Engineer: The target is bacterial peptide methionine sulfoxide reductase MsrA.

Target sequence: MQTSTAYFASGCFWGTEYHFMKHAGVLSTAVGFMGGHKDFPTYPEVKTGTTGHLETVEVVYDPQVTSYEELVKLFFETHDFTQLDGQGPDIGSQYLSAIFYLSPQQQEVAKKYVDILTEKGYEVATSLRPAERFWMAEDYHQQYYEHKGTTPYCHIYRKIF

Starting minibinder: QYSAEDLAAIARVKSMLLDIIERSPEARAEYDAVLAAEPGMPPDEARDEYNQIWGKYPHLGRR

Predicted complex (target, then binder):
Amino acid sequence: MQTSTAYFASGCFWGTEYHFMKHAGVLSTAVGFMGGHKDFPTYPEVKTGTTGHLETVEVVYDPQVTSYEELVKLFFETHDFTQLDGQGPDIGSQYLSAIFYLSPQQQEVAKKYVDILTEKGYEVATSLRPAERFWMAEDYHQQYYEHKGTTPYCHIYRKIF
Amino acid sequence: QYSAEDLAAIARVKSMLLDIIERSPEARAEYDAVLAAEPGMPPDEARDEYNQIWGKYPHLGRR
Repeated sequence: MQTSTAYFASGCFWGTEYHFMKHAGVLSTAVGFMGGHKDFPTYPEVKTGTTGHLETVEVVYDPQVTSYEELVKLFFETHDFTQLDGQGPDIGSQYLSAIFYLSPQQQEVAKKYVDILTEKGYEVATSLRPAERFWMAEDYHQQYYEHKGTTPYCHIYRKIF
Repeated sequence: QYSAEDLAAIARVKSMLLDIIERSPEARAEYDAVLAAEPGMPPDEARDEYNQIWGKYPHLGRR
């Protein structure tokens, strides 16, 4: 089976992962860190807001069942992409909205949807950045809400597209 | 032990909850339960519990 990979940051990665892991065609997810300067970051270090890392989700998917475009739509439909200082009650640079693209094709799709949202009148805070090394977070953080049996407090689905 | 970052994050969400808990007896009861349990929680769990209250009552806490 051929798989594809995508990276998204939309605040607390517990909530970000919740939606992607339940999306048809997603084969696996992992939460971690990307975009900062600290190698081998730990969750306490990233929580200081000083590493440059964003809480990020790795999404591995079957491109015959879903698509990068569908994942980008889900990304924008599951968080406040206009918030500049974090996500919901979570304030800090580690909670900023970003799409980390792996290819020019991914960049083009992400930009298409930013442009659509801008045309609709949104002030899009999401940054589009080249993907870097993904640092997997500790096992405790993986599939947090599924294991707890609860749902995210601020990653609420809202149909936009 | 809670770090300075943990204390600040928890204080922030508690501040965001003030208007909610004044307007909802249900939210007040949830808040009091989390407050009573907080000394025995890891800090990220405590933050999540307070944020869960915030997420249930978005119209009460906005201005």

Analyst: All structures and outcomes here are computed predictions about the interface, not measurements.

Engineer: If I mutate the binder Y to F at position 2, N to H at 51 and R to G at 62, does binding go down?

Analyst: Yes, predicted binding drops sharply, with no reliable pose. Only N51 had steady contacts, touching target P89 and hydrogen bonding to D90 and Y153, so its replacement is the likeliest cause.

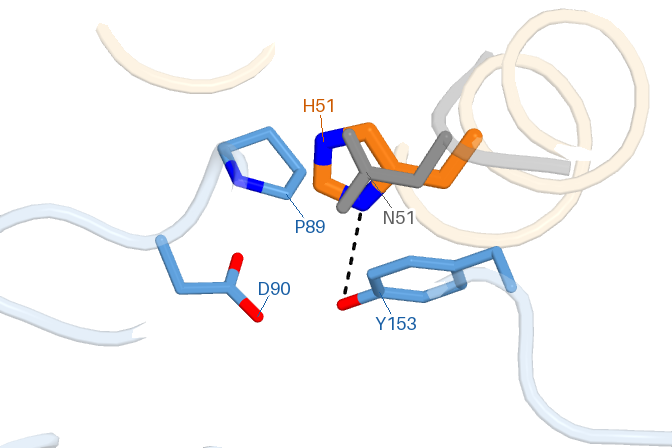
N to H at 51 near target P89, D90 and Y153, with the old side chain gray, the new orange and target residues blue. Each close-up shows one of several predicted models, with close polar atoms joined by dashes; the text counts only contacts that most of the models share.

Engineer: How would D to I at position 48 change the interaction?

Analyst: It would weaken predicted binding and leave the placement uncertain. D48 rests against target W14, hydrogen bonds to Y145 and forms a salt bridge with K148. Isoleucine cannot supply those polar interactions.

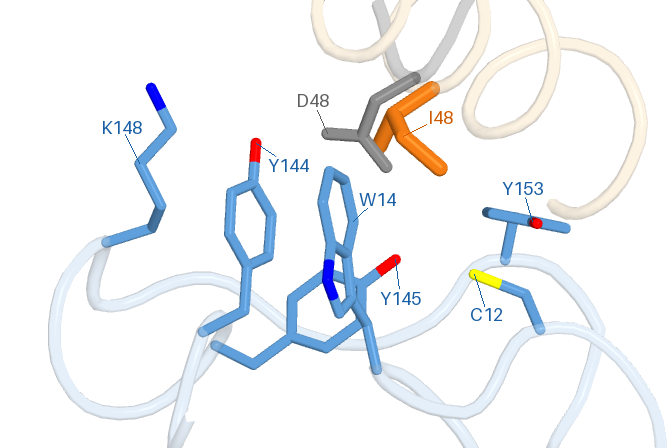
D to I at 48 near target W14, Y145 and K148.

Engineer: With D to G at position 6, D to E at 44 and E to K at 45, does the mutant bind less or more avidly?

Analyst: Far less avidly, by prediction, with no dependable pose. D6 and D44 paired with target K47, and E45 hydrogen bonded to target Y140. Losing negative charge near a lysine may hurt.

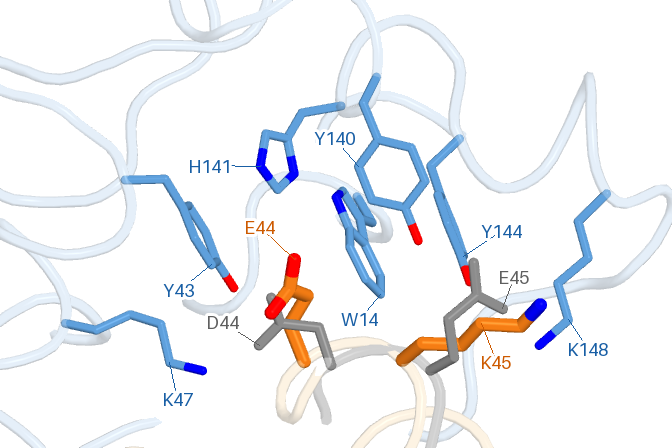
D to E at 44 and E to K at 45 near target K47, Y140 and K148.

Engineer: Is complex formation favoured or disfavoured by E to V at position 5?

Analyst: Favoured in the prediction, so this mutant replaces the start as the reference. E5 touched target T48, while valine lies against both K47 and T48, probably suiting their nonpolar portions.

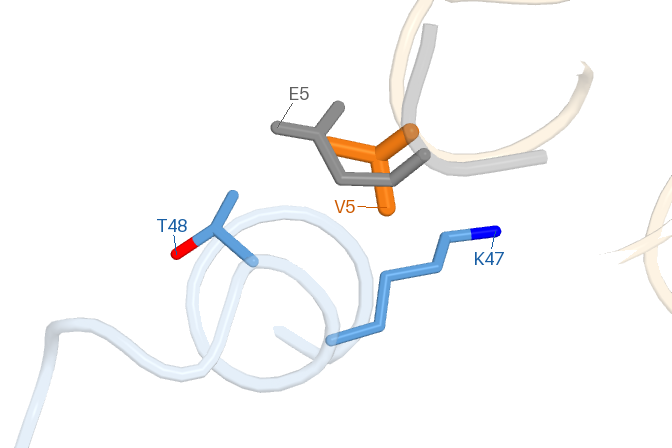
E to V at 5 beside target K47 and T48.

Engineer: So if I introduce G to K at position 55, does binding go down?

Analyst: Yes, it is predicted to drop. Glycine grazed target Y153, whereas lysine rests on it and hydrogen bonds to T151 and the P152 backbone. However, binder N51 loses its hydrogen bonds and V5 leaves target T48, apparently outweighing the gains.

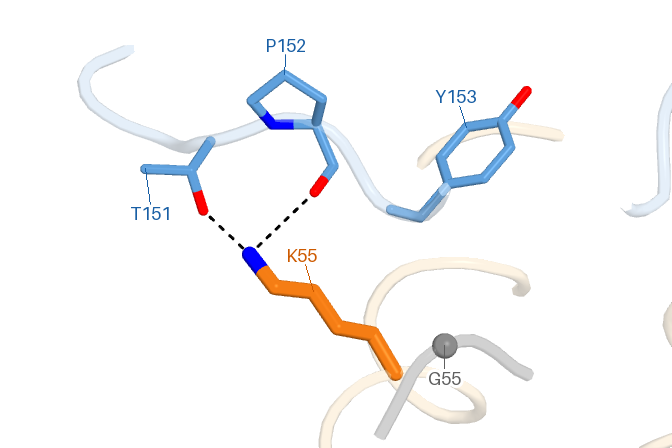
G to K at 55 beside target T151, P152 and Y153.

Engineer: How would M to Y at position 16, P to A at 43 and N to T at 51 change the interaction?

Analyst: Predicted binding hardly changes, so the reference stays. Position 16 still touches target P89, and 43 has no steady partner. T51 lacks asparagine's hydrogen bonds but meets target P89 and C154. Binder V13 also reaches P89, and Q52 shifts from target T151 and Y153 to Y145, perhaps balancing the loss.

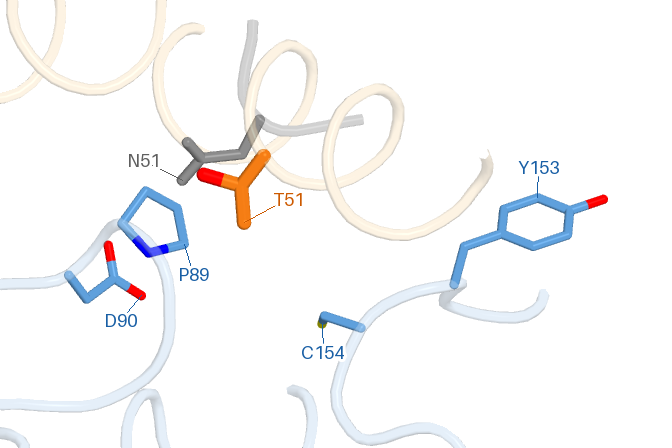
N to T at 51 among target P89, D90, Y153 and C154.

Engineer: With V to H at position 5, D to V at 44 and Q to I at 52, is binding less or more avid?

Analyst: Much less avid in the model, with no settled placement. Valine cannot keep D44's salt bridge to target K47, nor isoleucine Q52's hydrogen bond to the target T151 backbone. V5 goes too, so the cause is unresolved.

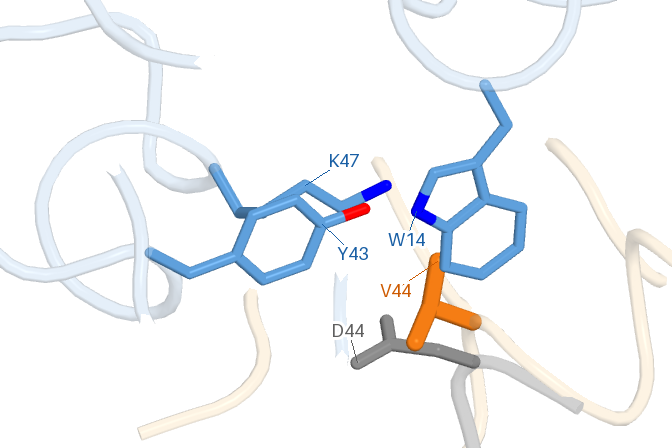
D to V at 44 near target W14, Y43 and K47.

Engineer: Is the complex favoured or disfavoured by V to L at position 5 and D to S at 6?

Analyst: Strongly disfavoured, by prediction, and the pose is uncertain. Serine lacks the charge that paired D6 with target K47, and leucine may fit target K47 and T48 less well than valine.

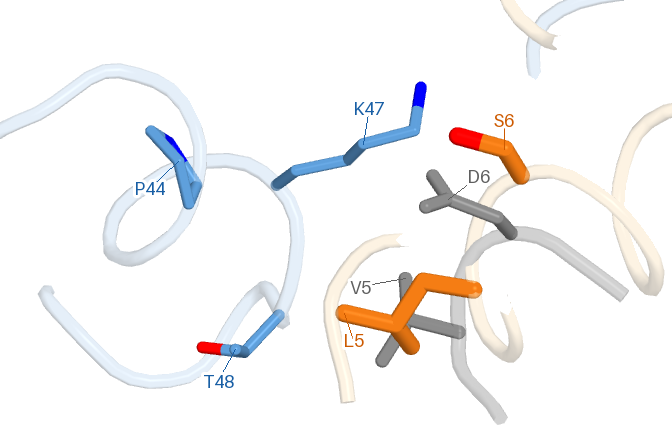
V to L at 5 and D to S at 6 near target P44, K47 and T48.

Engineer: If I introduce D to L at position 44 and W to F at 54, does binding go down?

Analyst: Yes, modelled binding falls steeply, without a trustworthy pose. Leucine cannot form a salt bridge with target K47, and phenylalanine offers less surface where W54 covered target G88, P89 and C154. Either could matter.

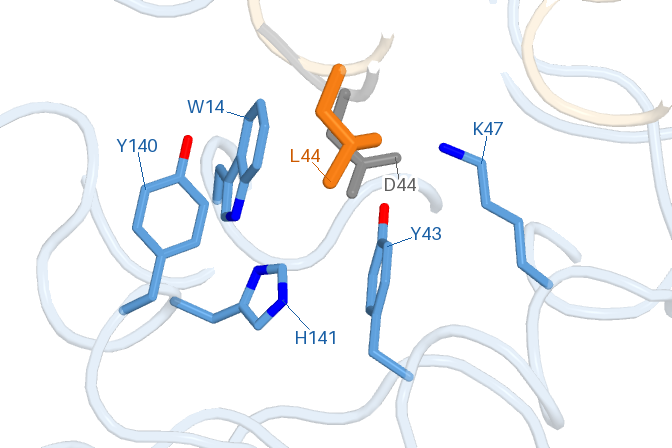
D to L at 44 near target W14, Y43 and K47.

Engineer: How would M to Y at position 16 alone change the interaction?

Analyst: It likely wouldn't change predicted binding, and it is not kept. Both side chains lean on target P89, and the ring finds no new partner.

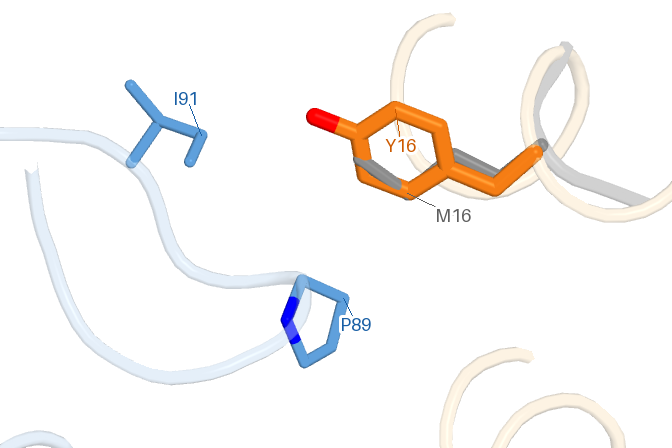
M to Y at 16 beside target P89 and I91.

Engineer: Does a mutant with E to R at position 45 and G to A at 55 bind less or more avidly than the reference?

Analyst: Far less avidly, as computed. Arginine gives up the hydrogen bond to target Y140 and sits near K148, where like charges probably repel. A55 touches target Y153, but the binder loses the links from N51, Q52 and W54 to target D90, Y153 and G88, respectively.

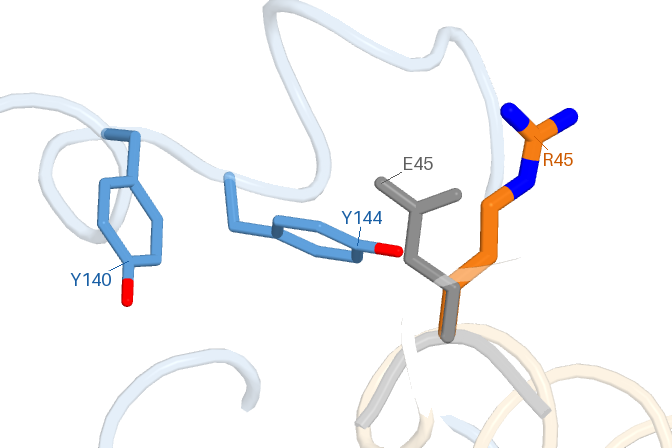
E to R at 45 near target Y140 and Y144.

Engineer: Is the complex favoured or disfavoured by R to K at position 12, E to F at 45 and N to Y at 51?

Analyst: Heavily disfavoured in the prediction, with no clear pose. R12 touched target I91, while E45 and N51 made hydrogen bonds. Bulky rings may fit those polar sites poorly.

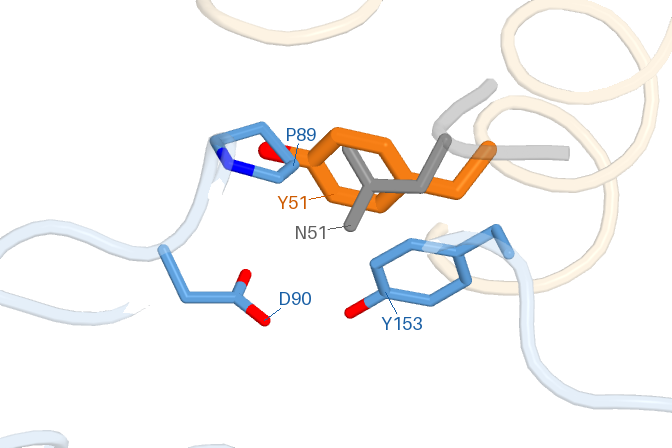
N to Y at 51 near target P89, D90 and Y153.

Engineer: If I introduce L to E at position 18, N to T at 51 and P to K at 58, does binding go down?

Analyst: No, predicted binding goes up, and this becomes the reference. T51 again meets target P89 and C154, with similar shifts at binder V13 and Q52. D44 gains packing against target K47, while D48 loses its bridge to target K148. Positions 18 and 58 have no steady partners, so contacts don't clearly explain the advantage over the earlier threonine mutant.

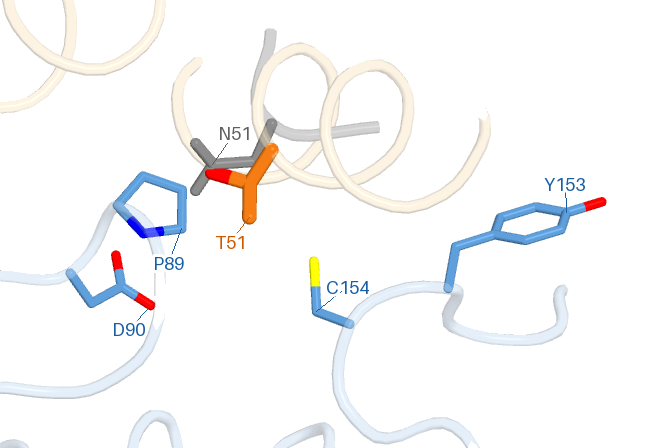
N to T at 51 beside target P89, D90, Y153 and C154.

Engineer: How would A to R at position 11, P to Y at 43 and H to G at 59 change the interaction?

Analyst: It is expected to weaken greatly. None of these positions steadily touches the target before or after, and D48 even regains its bridge to target K148. The contacts don't explain this result.

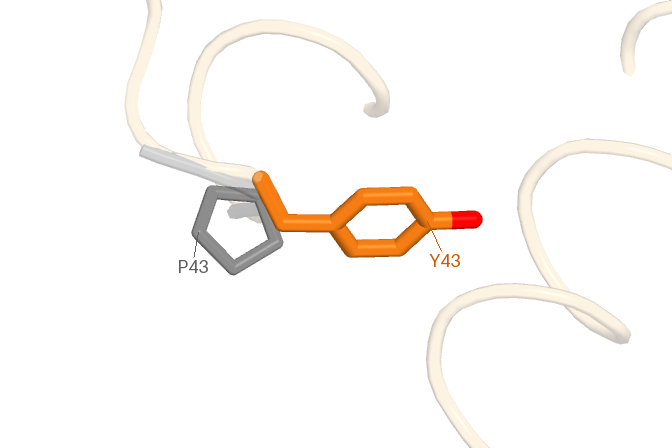
P to Y at binder position 43, with no target residue close enough to draw.

Engineer: With M to W at position 16 and P to A at 43, is binding less or more avid?

Analyst: More avid, by prediction, and both mutations join the reference. Methionine touched target P89, while tryptophan's broad ring also covers G88. That plausibly helps, though A43, still without steady contact, may contribute.

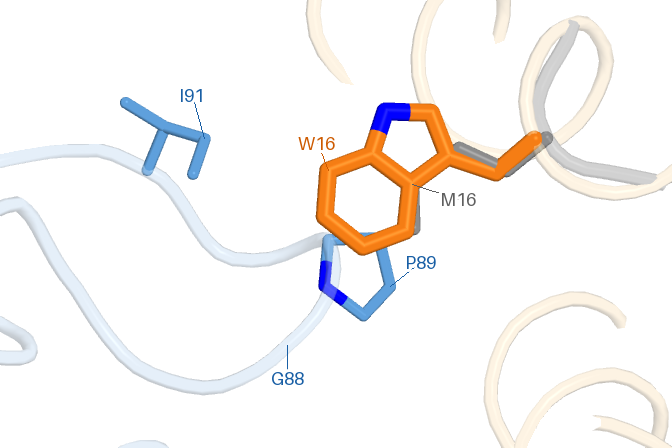
M to W at 16 beside target G88, P89 and I91.

Engineer: Is the complex favoured or disfavoured by K to D at position 56?

Analyst: Strongly disfavoured in the model, leaving the placement doubtful. K56 lies against target Y153, and short, negative aspartate is probably a poor substitute beside that ring.

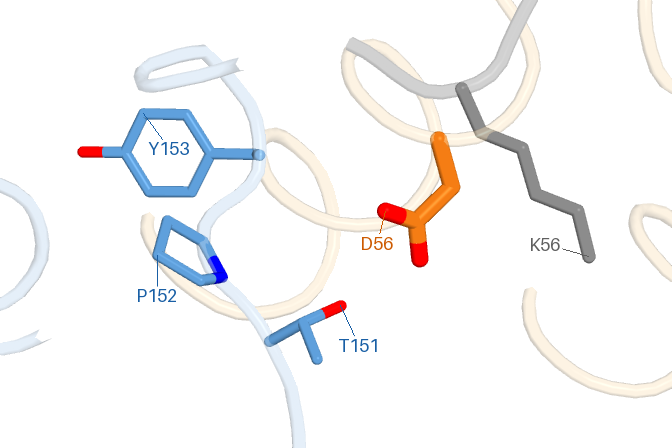
K to D at 56 near target T151, P152 and Y153.

Engineer: If I introduce V to Y at position 5 and D to E at 6, does binding go down?

Analyst: Yes, computed binding drops sharply. Tyrosine keeps target T48 but loses K47, while E6 retains the salt bridge and adds packing against that lysine. Such modest changes hardly explain the size of the drop.

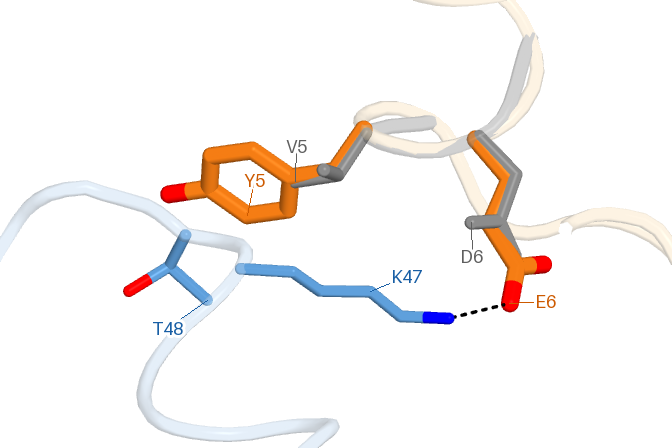
V to Y at 5 and D to E at 6 beside target K47 and T48.

Engineer: How would W to Y at position 16 and D to F at 48 change the interaction?

Analyst: It would greatly weaken predicted binding. Y16 loses target G88, and W54 loses target C154. F48 adds contact with target C12, Y144 and C154 but sacrifices the hydrogen bond to Y145. The extra packing apparently cannot compensate.

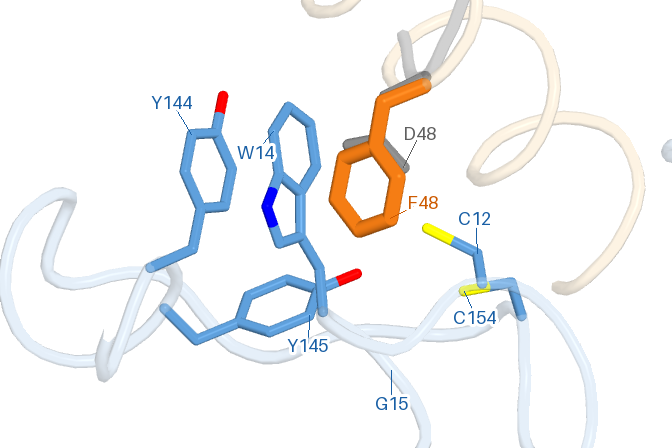
D to F at 48 among target C12, W14, Y144, Y145 and C154.

Engineer: Does the mutant with Q to E at position 52 bind less or more avidly than the reference?

Analyst: Far less avidly, by prediction, with no reliable pose. Q52 touches target P152 and hydrogen bonds to Y145 and the Y153 backbone. Glutamate is similarly shaped, so the added charge or lost hydrogen bond donor is probably responsible.

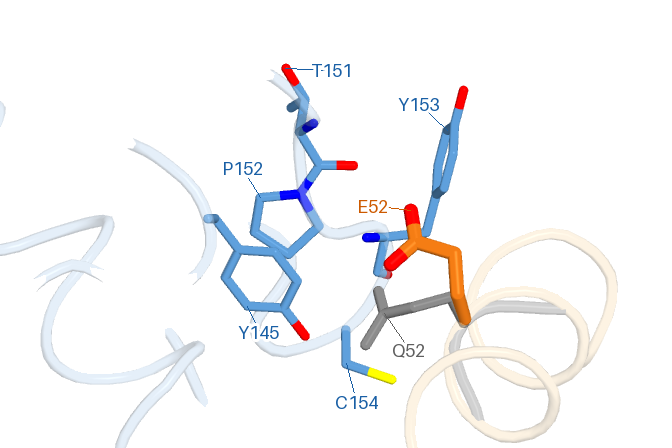
Q to E at 52, laid onto the earlier design's pose, near target Y145, P152 and Y153.

Engineer: Which design is best overall?

Analyst: The one carrying V5, W16, E18, A43, T51 and K58. It is predicted to bind far better than the start, with a confidently modelled interface.

Its sequence: QYSAVDLAAIARVKSWLEDIIERSPEARAEYDAVLAAEPGMPADEARDEYTQIWGKYKHLGRR

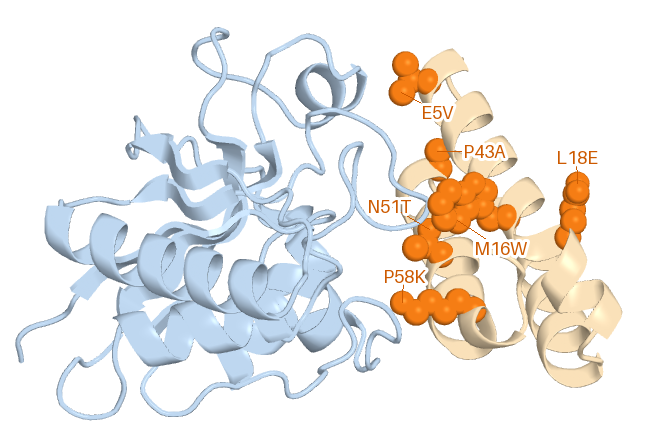
The whole final complex, with the target pale blue, the binder pale orange and side chains differing from the start as orange spheres.

Engineer: What does this target want from a binder?

Analyst: The predictions favour covering the target's G88 to I91 loop with binder R12, V13, W16, T51 and W54, while binder R47 pairs with target D90. Around target K47, they favour a compact valine at 5 and aspartates at 6 and 44. The target's tyrosines suit hydrogen bonding partners: binder E45 for Y140, and D48 and Q52 for Y145. Binder K56 supplies a long side chain against target Y153.

Single mutations argue against isoleucine at 48, lysine at 55, glutamate at 52 and aspartate at 56. Combined mutations warn, less certainly, against rings at 48 or 51, nonpolar residues at 44 and positive charge at 45. Added contacts tend not to improve predicted binding when they come with too great a loss of existing polar ones.